The starting design is a 66-residue minibinder that lies against a bacterial uracil-DNA glycosylase-like domain-containing protein, presenting its strands and the loops between them. All structures and binding outcomes described here are computed, not measured.

Target: MSGAGPHSLILGSFPGERSLKEGRYYAHPRNAFWYIMGRLFNAGPELPYEERLERLSSVGIALWDVLLTCRRTGSMDGSIIEDGAVPNDLLDFFLEHPTITAIFFNGQKAARLFERLVTPGLGEISLRFERKILPSTSPAYASKSLERKIEEWSVLPGAGPPLS

Starting binder: MKKDIYEYRVAARIKGGGWLPFANIFTDVKEAEAEILRLAKKFPEPLEIKVINVNTNTATEYKRIR

Co-folded model of the target and the binder:
Amino acid sequence: MSGAGPHSLILGSFPGERSLKEGRYYAHPRNAFWYIMGRLFNAGPELPYEERLERLSSVGIALWDVLLTCRRTGSMDGSIIEDGAVPNDLLDFFLEHPTITAIFFNGQKAARLFERLVTPGLGEISLRFERKILPSTSPAYASKSLERKIEEWSVLPGAGPPLS
Amino acid sequence: MKKDIYEYRVAARIKGGGWLPFANIFTDVKEAEAEILRLAKKFPEPLEIKVINVNTNTATEYKRIR
């Protein structure tokens, strides 16, 4: 099943301020990501962060973001200025992880940035991936309930309903 | 996105994920390398930490911590 390497990559747009400060994915306590991972993979916020990552890795899920750096507007927090944004070296990452065949975008902005900044440089590697946009886990994205987000995120391979 | 090839970020990963950047940007690669040592002391878990040149998006050095 997920023996040799990851099959799926979850991509956000750019780490939030708390994530940059702490060096942890989705560190803001009101970000739904880890609560959703708890429901789908038993990788929830009650576990130490490194154990959460290990559980995702064991089911074949890798994490990253599209952008290496970008500017943000003042106190409007989370506003990414796309002009001049620098993407991560995702081509190198896909070459390092040839088993990845699916990309799940955490929100529309991540998907748009990927198609604009990354896809042109991928060449034929871009044909390797299924791509799916999932509802943003950001606390700023409040139009869907947590339960609806969990349902939509359950398309990730290896996500089980808790089943009881 | 400048012509300044001296902009560096420190980034880390655990368990083979992508390289998550930290907040600070450095203009001297030796200062970025010193930050690796500071982060290694601060975090009790094993990390892979490297310095990334922002303009070229390539690693200039590669350190495994623990």
């Amino acid at each position: 099943m997920s023996g040799a390497g990851p099959h799926s990559l979850i991509l956000g747009s750019f780490p939030g301020e708390r994530s940059l400060k702490e060096g942890r994915y989705y560190a803001h306590p009101r970000n739904a990501f880890w609560y959703i991972m708890g429901r789908l993979f038993n990788a929830g916020p009650e576990l130490p962060y490194e154990e959460r990552l290990e559980r995702l890795s064991s089911v074949g899920i890798a994490l990253w973001d599209v952008l290496l750096t970008c500017r943000r507007t003042g106190s409007m927090d989370g506003s990414i200025i796309e002009d001049g944004a620098v993407p991560n070296d995702l081509l190198d990452f896909f070459l390092e992880h040839p088993t990845i065949t699916a990309i799940f975008f955490n929100g529309q902005k991540a998907a748009r940035l990927f198609e604009r900044l990354v896809t042109p440089g991928l060449g034929e590697i871009s044909l390797r991936f299924e791509r799916k946009i999932l509802p943003s886990t950001s606390p700023a994205y409040a139009s869907k309930s947590l339960e609806r987000k969990i349902e939509e995120w359950s398309v990730l391979p290896g996500a089980g309903p808790p089943l009881s | 996105m400048k012509k300044d090839i001296y902009e560096y970020r420190v980034a880390a990963r655990i368990k083979g994920g992508g390289w998550l950047p930290f907040a600070n940007i450095f203009t001297d690669v030796k200062e970025a390398e010193a930050e690796i040592l500071r982060l290694a002391k601060k975090f009790p878990e094993p990390l892979e930490i490297k310095v990334i040149n922002v303009n070229t998006n390539t690693a200039t050095e590669y350190k495994r911590i623990r």

Binder residues 18 to 23 run across target Pro15, Leu20, Gly23, Arg24, Tyr25, Leu63 and Trp64, mixing backbone hydrogen bonds with side-chain packing. On one flank, binder residues 13 to 16 meet target Leu53, Glu54, Glu96 and His97. On the other, binder Arg9 and Ile52 meet the target loop carrying Leu68 and Thr69. Each mutant changes the best binder so far, called the reference, and is compared with it.

The first mutant changes Phe22 to Leu, replacing a ring that rests on target Gly23. The resulting complex is likely looser than the starting one, which remains the reference. The mutant cannot be placed reliably on the target, so it is only an inference that a flat ring covers the glycine's backbone better than a branched chain does.

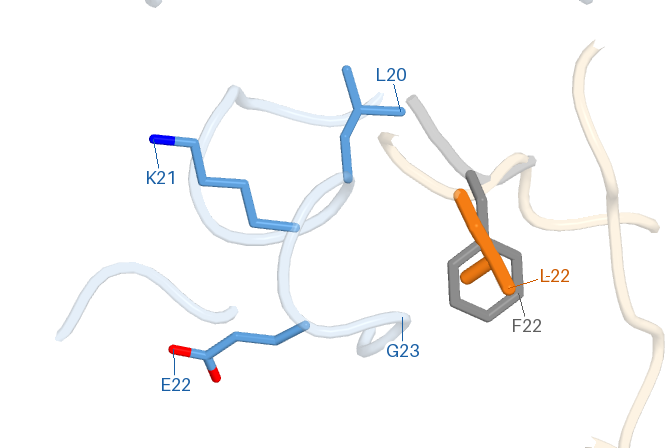
Phe22 to Leu near target Leu20 to Gly23, with the old side chain gray, the new one orange and target residues blue. These views use one predicted model apiece and draw its polar contacts as dashes; only those that persist from model to model count as bonds in the text.

The next mutant combines Gly16 to Ile, Trp19 to Tyr and Phe43 to Tyr. Beforehand, the glycine's backbone hydrogen-bonds to target His97, the tryptophan packs against target Trp64 and bonds to it through its backbone, and the phenylalanine grazes target Glu22. With these changes, the binder is expected to bind much more tightly, and it becomes the reference.

The pose shifts. Binder Ile16 settles among target Leu53, Leu56, Ser57 and Leu63, taking over from binder Gly18 the backbone pairing with Leu63. Binder Tyr19 keeps the backbone bond to target Trp64, while Tyr43 lies against target Glu22 and hydrogen-bonds to its backbone. Covering a leucine-rich patch with an aliphatic side chain is a plausible source of the gain, though no change is isolated here.

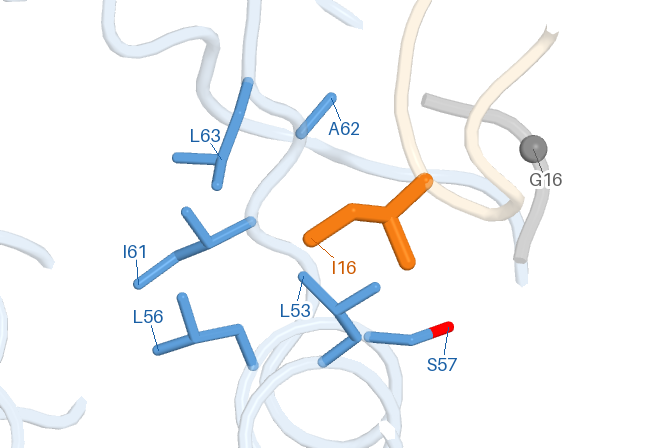
Gly16 to Ile, with target Leu53, Leu56, Ser57 and Leu63.

Ile16 to Val, Tyr19 to Trp and Ala23 to Pro come together. The isoleucine occupies the leucine patch, the tyrosine bonds to target Trp64, and the alanine touches target Leu20 and pairs with its backbone. The predicted verdict is sharply reduced binding, and the reference stays. No dependable pose emerges. Valine's shorter reach and proline's missing amide hydrogen could both contribute.

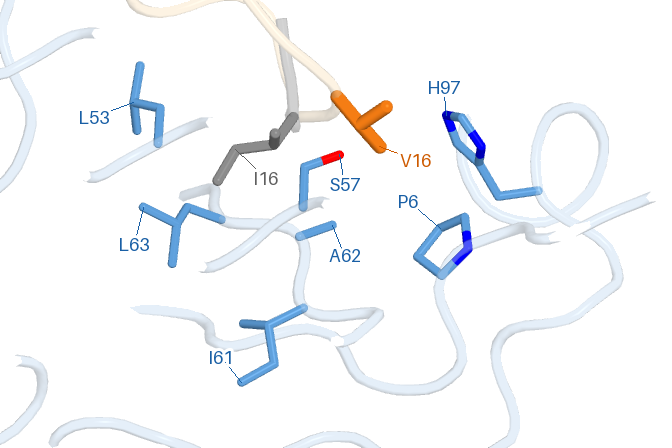
Ile16 to Val, with target Leu53, Ser57, Ile61 and Leu63.

Another mutant carries Gly17 to Trp, Lys50 to Ile and Asn57 to Val. The glycine skims target Tyr25, Leu63 and Phe93, the lysine lies on target Leu68, and the asparagine on target Gly84. The computed result is a large loss relative to the reference. In a shifted pose, the tryptophan meets target Ser57, the valine meets target Val86, and the isoleucine has no lasting partner. Binder Arg13 and Ile14 lose their contacts. Bulk at position 17 may displace the binder, but the other changes cannot be ruled out.

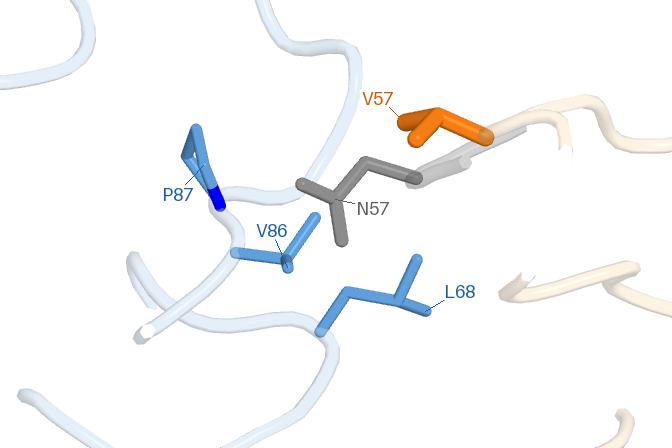
Asn57 to Val near target Leu68, Val86 and Pro87, with the old binder laid onto the new pose.

Pro21 to Val alters a residue nestled among target Pro15, Leu20 and Leu68. This mutant is modelled as a badly compromised binder. Valine only brushes target Phe14, Leu20 and Leu68, and the salt bridge from binder Arg13 to target Glu96 disappears. Proline's compact ring seems to fit this nonpolar spot in a way that similar size alone cannot reproduce.

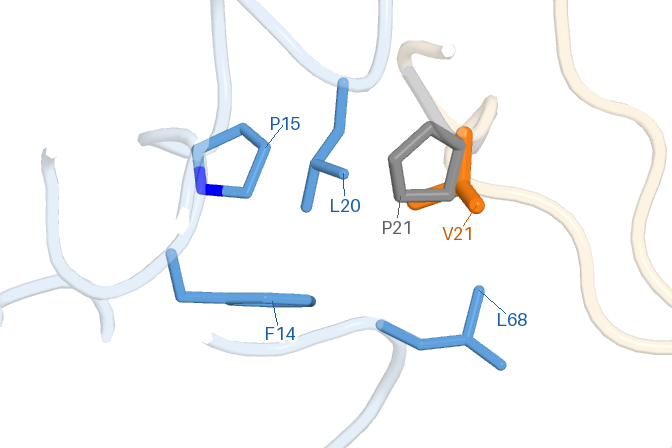
Pro21 to Val, with target Phe14, Pro15, Leu20 and Leu68.

Ala23 to Pro now appears alone, at the residue that pairs with the backbone of target Leu20. Think of it as a predicted downgrade to binding. Proline touches target Leu20 and Lys21, but the backbone hydrogen bond is gone, probably because its nitrogen has no hydrogen to donate. The extra packing apparently does not compensate.

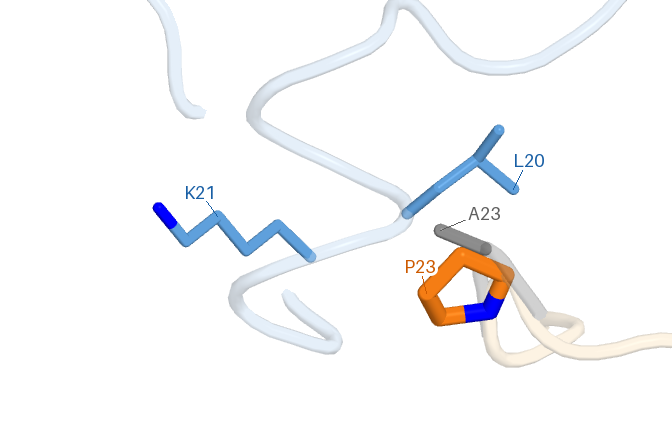
Ala23 to Pro, beside target Leu20 and Lys21.

Ile14 to Asp and Tyr19 to Leu are then combined with Ala23 to Pro. The isoleucine rests on target Tyr25 and Leu53, while the tyrosine and alanine make backbone bonds to target Trp64 and Leu20. The complex is likely far looser than with the reference. Aspartate keeps only target Tyr25, leucine bonds to and packs against target Trp64, and proline again lacks the backbone bond. Binder Ile16 loses part of its hold, and Arg13 its salt bridge. A charge beside the leucine patch plausibly adds to the cost of the proline.

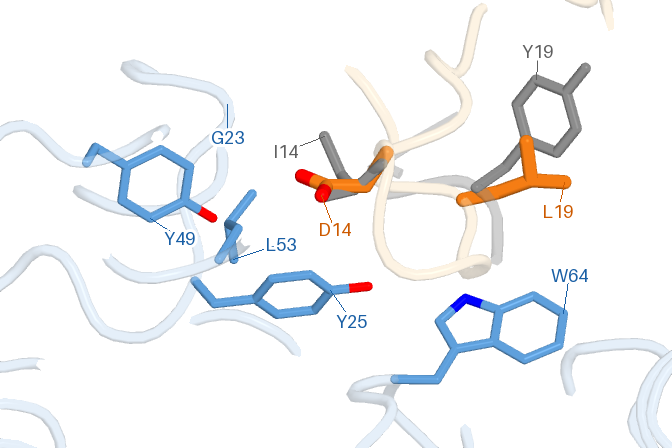
Ile14 to Asp and Tyr19 to Leu, with target Tyr25, Leu53 and Trp64.

The binder's own Leu20 lies across target Pro15, Gly23, Arg24 and Tyr25. With Leu20 to Phe, the binder is expected to bind about as tightly, so leucine stays. The ring keeps those partners and adds target Ser19, while binder Ile14 slips off target Leu53. The site appears to accept a larger hydrophobic group without rewarding it.

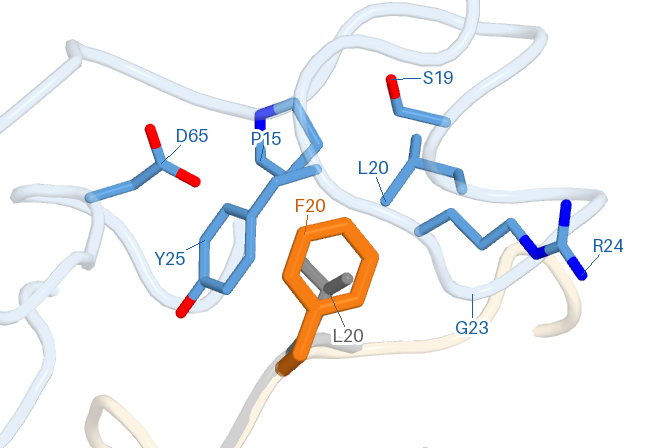
Binder Leu20 to Phe, with target Pro15, Ser19, Gly23, Arg24 and Tyr25.

Ala12 to Lys lengthens a first-strand residue that has no consistent contact with the target. The computed verdict is improved binding, and this mutant becomes the reference. Lysine lies against target Gly23 and hydrogen-bonds to its backbone. Binder Gly18 regains a backbone bond to target Tyr25, although Tyr43 stops packing against target Glu22. The likely benefit is reach, with a long, flexible chain bringing a donor to a carbonyl that alanine cannot engage.

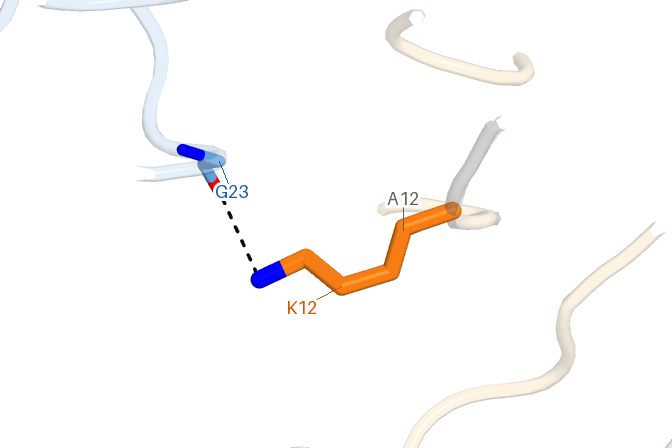
Ala12 to Lys, beside target Gly23.

Pro21 to Trp puts a large aromatic group where proline meets target Pro15, Leu20 and Leu68. The predicted result is a heavy loss relative to the new reference. Tryptophan retains target Leu68 and hydrogen-bonds to target Asn88, but leaves the proline's other partners. As with valine, the shape of the proline ring, and perhaps its restraint on the backbone, seems hard to replace.

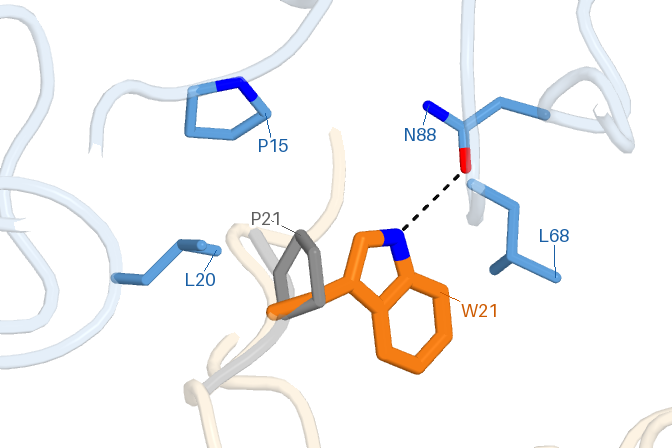
Pro21 to Trp, with target Pro15, Leu20, Leu68 and Asn88.

Phe22 to Trp, Ala23 to Ile and Ile25 to Leu all fall in one binder loop, where the original residues respectively cover target Gly23, pair with target Leu20 and graze target Thr69. In the prediction, this mutant behaves as a weaker binder. Those contacts persist, and Ile23 adds target Lys21. However, binder Lys12 stops packing against target Gly23, Gly18 loses target Tyr25, and Pro21 loses target Leu68. A bulkier loop may be unsettling its neighbours.

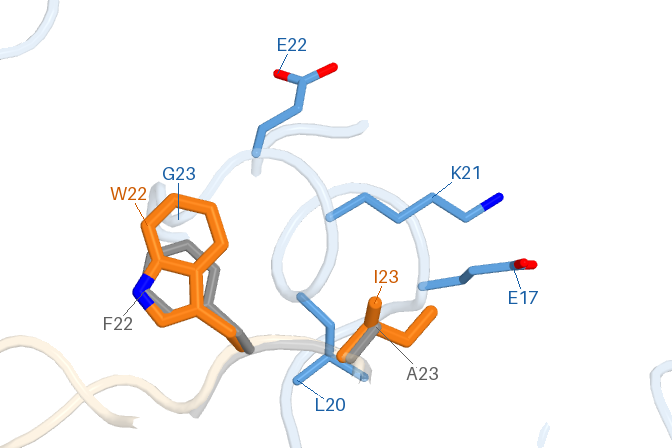
Phe22 to Trp and Ala23 to Ile, with target Leu20, Lys21 and Gly23.

Ile16 to Phe replaces the side chain seated among target Leu53, Leu56, Ser57 and Leu63. It amounts to a downgrade in modelled binding. The backbone bond to target Leu63 survives, but the ring packs only against Ser57. The patch seems to need a particular aliphatic shape as well as hydrophobicity.

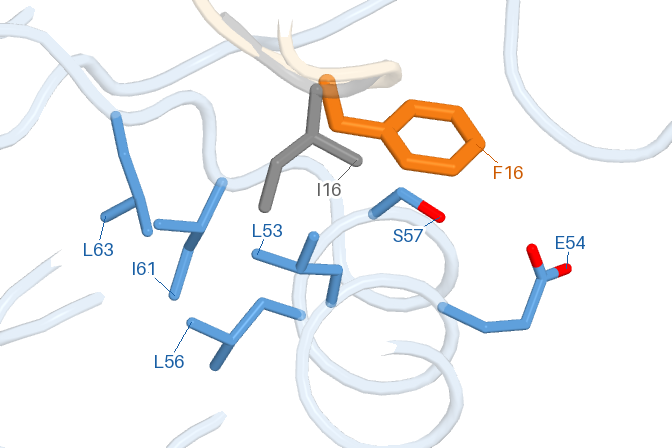
Ile16 to Phe, with target Leu53, Leu56, Ser57 and Leu63.

Arg13 to Asp reverses the charge of the residue that forms a salt bridge with target Glu96. This complex is likely looser than that of the reference. Aspartate finds no stable partner, binder Ile14 leaves target Leu53, and binder Lys15 loses its salt bridge to target Glu54. Repulsion from the target's acidic surface may disturb this whole stretch.

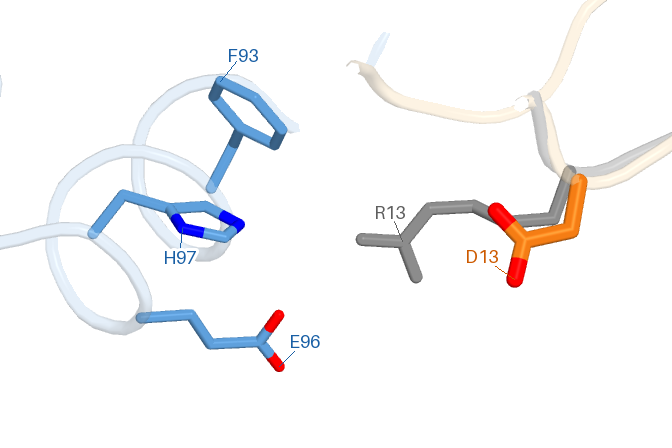
Arg13 to Asp, with target Phe93, Glu96 and His97.

Ile16 to Trp, Gly17 to Met and Gly18 to Val enlarge consecutive residues. In the reference, they respectively fill the leucine patch, skim target Leu63 and Phe93, and bond through the backbone to target Tyr25. With these changes, the binder is expected to bind far less tightly. Its placement is too uncertain to yield contacts. Crowding of a close-lying segment is a reasonable guess, with no single change to blame.

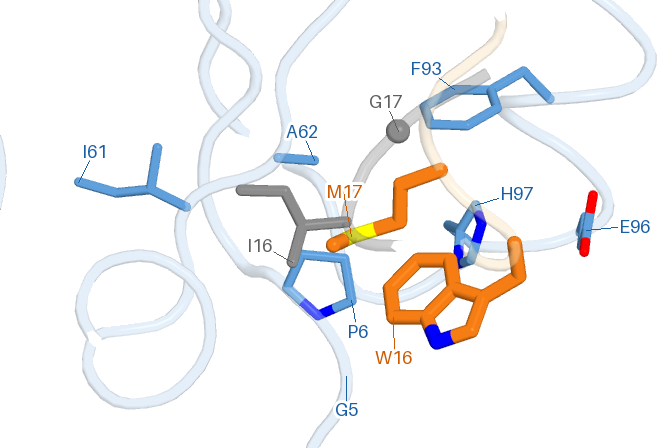
Ile16 to Trp and Gly17 to Met, laid onto the reference pose near target Ile61, Ala62, Phe93 and His97.

Glu45 to Phe removes a negative charge from a binder loop close to target Glu50, itself negative. The predicted verdict is greatly reduced binding. Phenylalanine makes no lasting contact. Binder Tyr19 gains packing against target Trp64, but Arg13, Ile14 and Ile16 lose target Glu96, Leu53 and Leu56 respectively. The local contacts do not explain the loss, and an indirect effect on the binder's shape is possible.

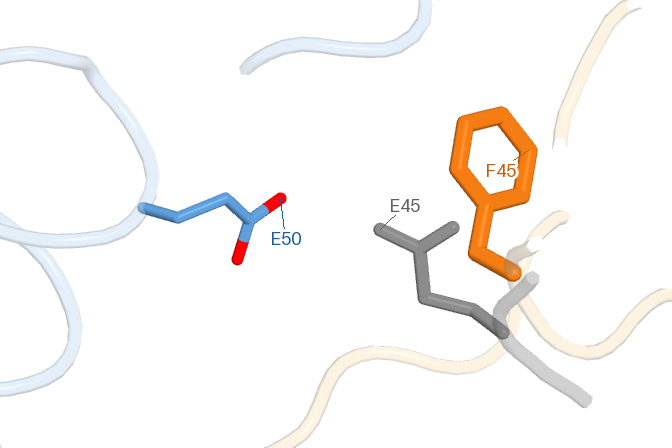
Glu45 to Phe, near target Glu50.

Arg13 to Met, Gly18 to Gln and Ile25 to Val alter, in turn, the salt-bridge partner of target Glu96, the backbone partner of target Tyr25 and a light contact with target Thr69. The computed result is a loss relative to the reference. Glutamine hydrogen-bonds to target Tyr25 and the Leu63 backbone, and rests on target Trp64 and Phe93. Methionine and valine engage nothing steadily, and binder Ile14 and Lys15 lose their partners. The lost charge, the bulk at position 18, or both could be responsible.

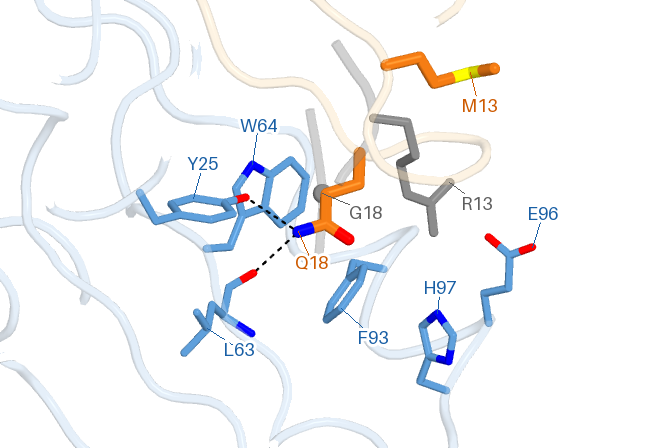
Gly18 to Gln and Arg13 to Met, with target Tyr25, Leu63, Trp64, Phe93 and Glu96.

Gly18 to Tyr changes only the glycine whose backbone bonds to target Tyr25. The mutant is modelled as a much poorer binder. That bond remains, and the ring packs against target Trp64, Phe93, Glu96 and His97, with hydrogen bonds to Glu96 and His97. Binder Ile14 loses target Leu53, but that also happens with the neutral Leu20 to Phe. The contacts leave the result unexplained, though fitting a side chain here may strain the strand.

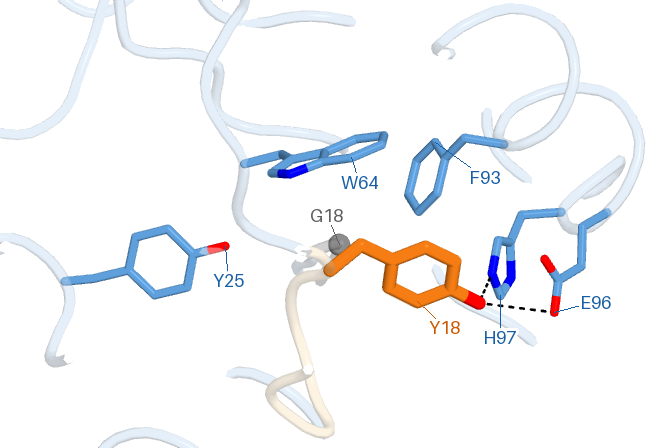
Gly18 to Tyr, with target Tyr25, Trp64, Phe93, Glu96 and His97.

Ile52 to Tyr changes a third-strand residue resting on target Leu68 and Thr69. Think of it as a major downgrade to predicted binding. Tyrosine touches target Thr69 and Val86 and bonds to the backbone of target Gly84, but both it and binder Pro21 are now off target Leu68. Binder Gly18 also loses its bond to target Tyr25. Uncovering the leucine probably costs more than the new polar contact returns.

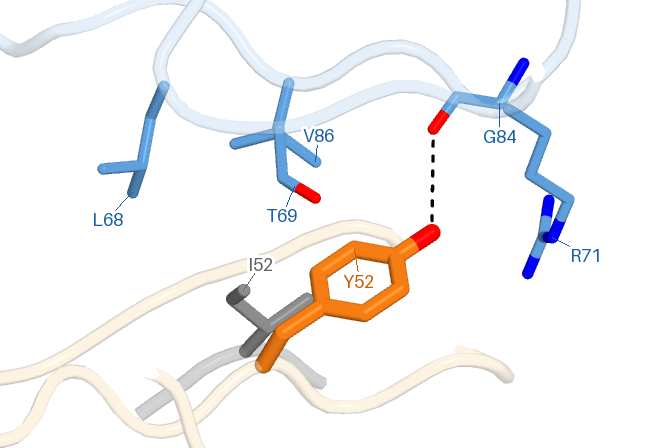
Ile52 to Tyr, with target Leu68, Thr69, Gly84 and Val86.

Arg13 to Lys keeps a positive charge on the residue paired with target Glu96. The complex is likely about as tight as with the reference, and arginine is retained. Lysine has no persistent target contact. Read alongside the aspartate and methionine mutants, this suggests that positive charge here matters more than a fixed salt bridge.

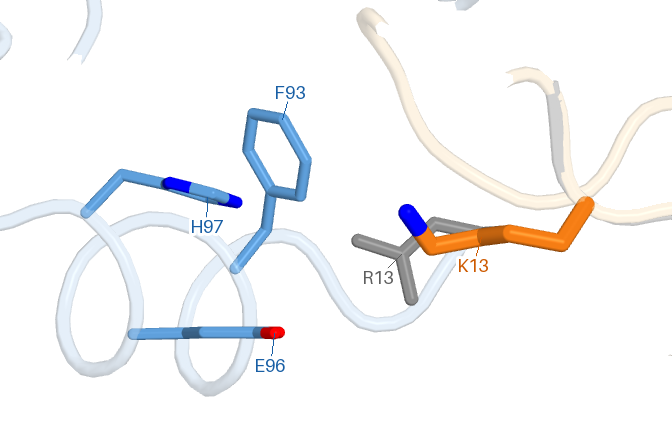
Arg13 to Lys, with target Phe93, Glu96 and His97.

The best design overall carries Ala12 to Lys, Gly16 to Ile, Trp19 to Tyr and Phe43 to Tyr. It is predicted to bind far better than the start, with a confidently modelled interface.

Final binder: MKKDIYEYRVAKRIKIGGYLPFANIFTDVKEAEAEILRLAKKYPEPLEIKVINVNTNTATEYKRIR

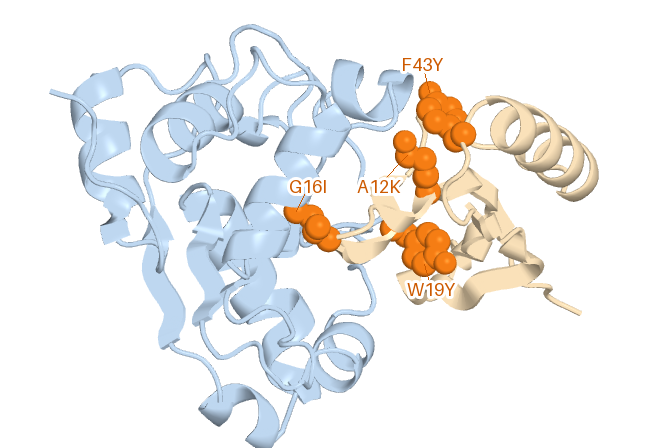
The whole final complex, with the target pale blue, the binder pale orange and side chains that differ from the start as orange spheres.

For this target, the predictions favor closely fitted nonpolar side chains around a run of backbone hydrogen bonds. Binder position 16 does best with isoleucine on the target's Leu53, Leu56 and Leu63 patch, with Ile14 alongside. Binder Pro21 suits the spot between target Pro15, Leu20 and Leu68, and binder Ile52 helps cover Leu68. Near target Glu22 and Gly23, the favored binder has Lys12 and Tyr43 as hydrogen-bond donors and Phe22 as cover, although Tyr43, like Tyr19, is never tested alone. Binder position 20 accepts leucine or phenylalanine, position 13 accepts arginine or lysine, and position 23 prefers to keep its backbone amide hydrogen.

The predictions argue against aromatic replacements at binder positions 16, 21 and 52, an acid at 13, proline at 23 and phenylalanine in place of Glu45. They favor leaving glycine at 18 and, less certainly, at 17. Added contacts alone are a poor guide on this surface, since several larger side chains find new partners while predicted binding falls.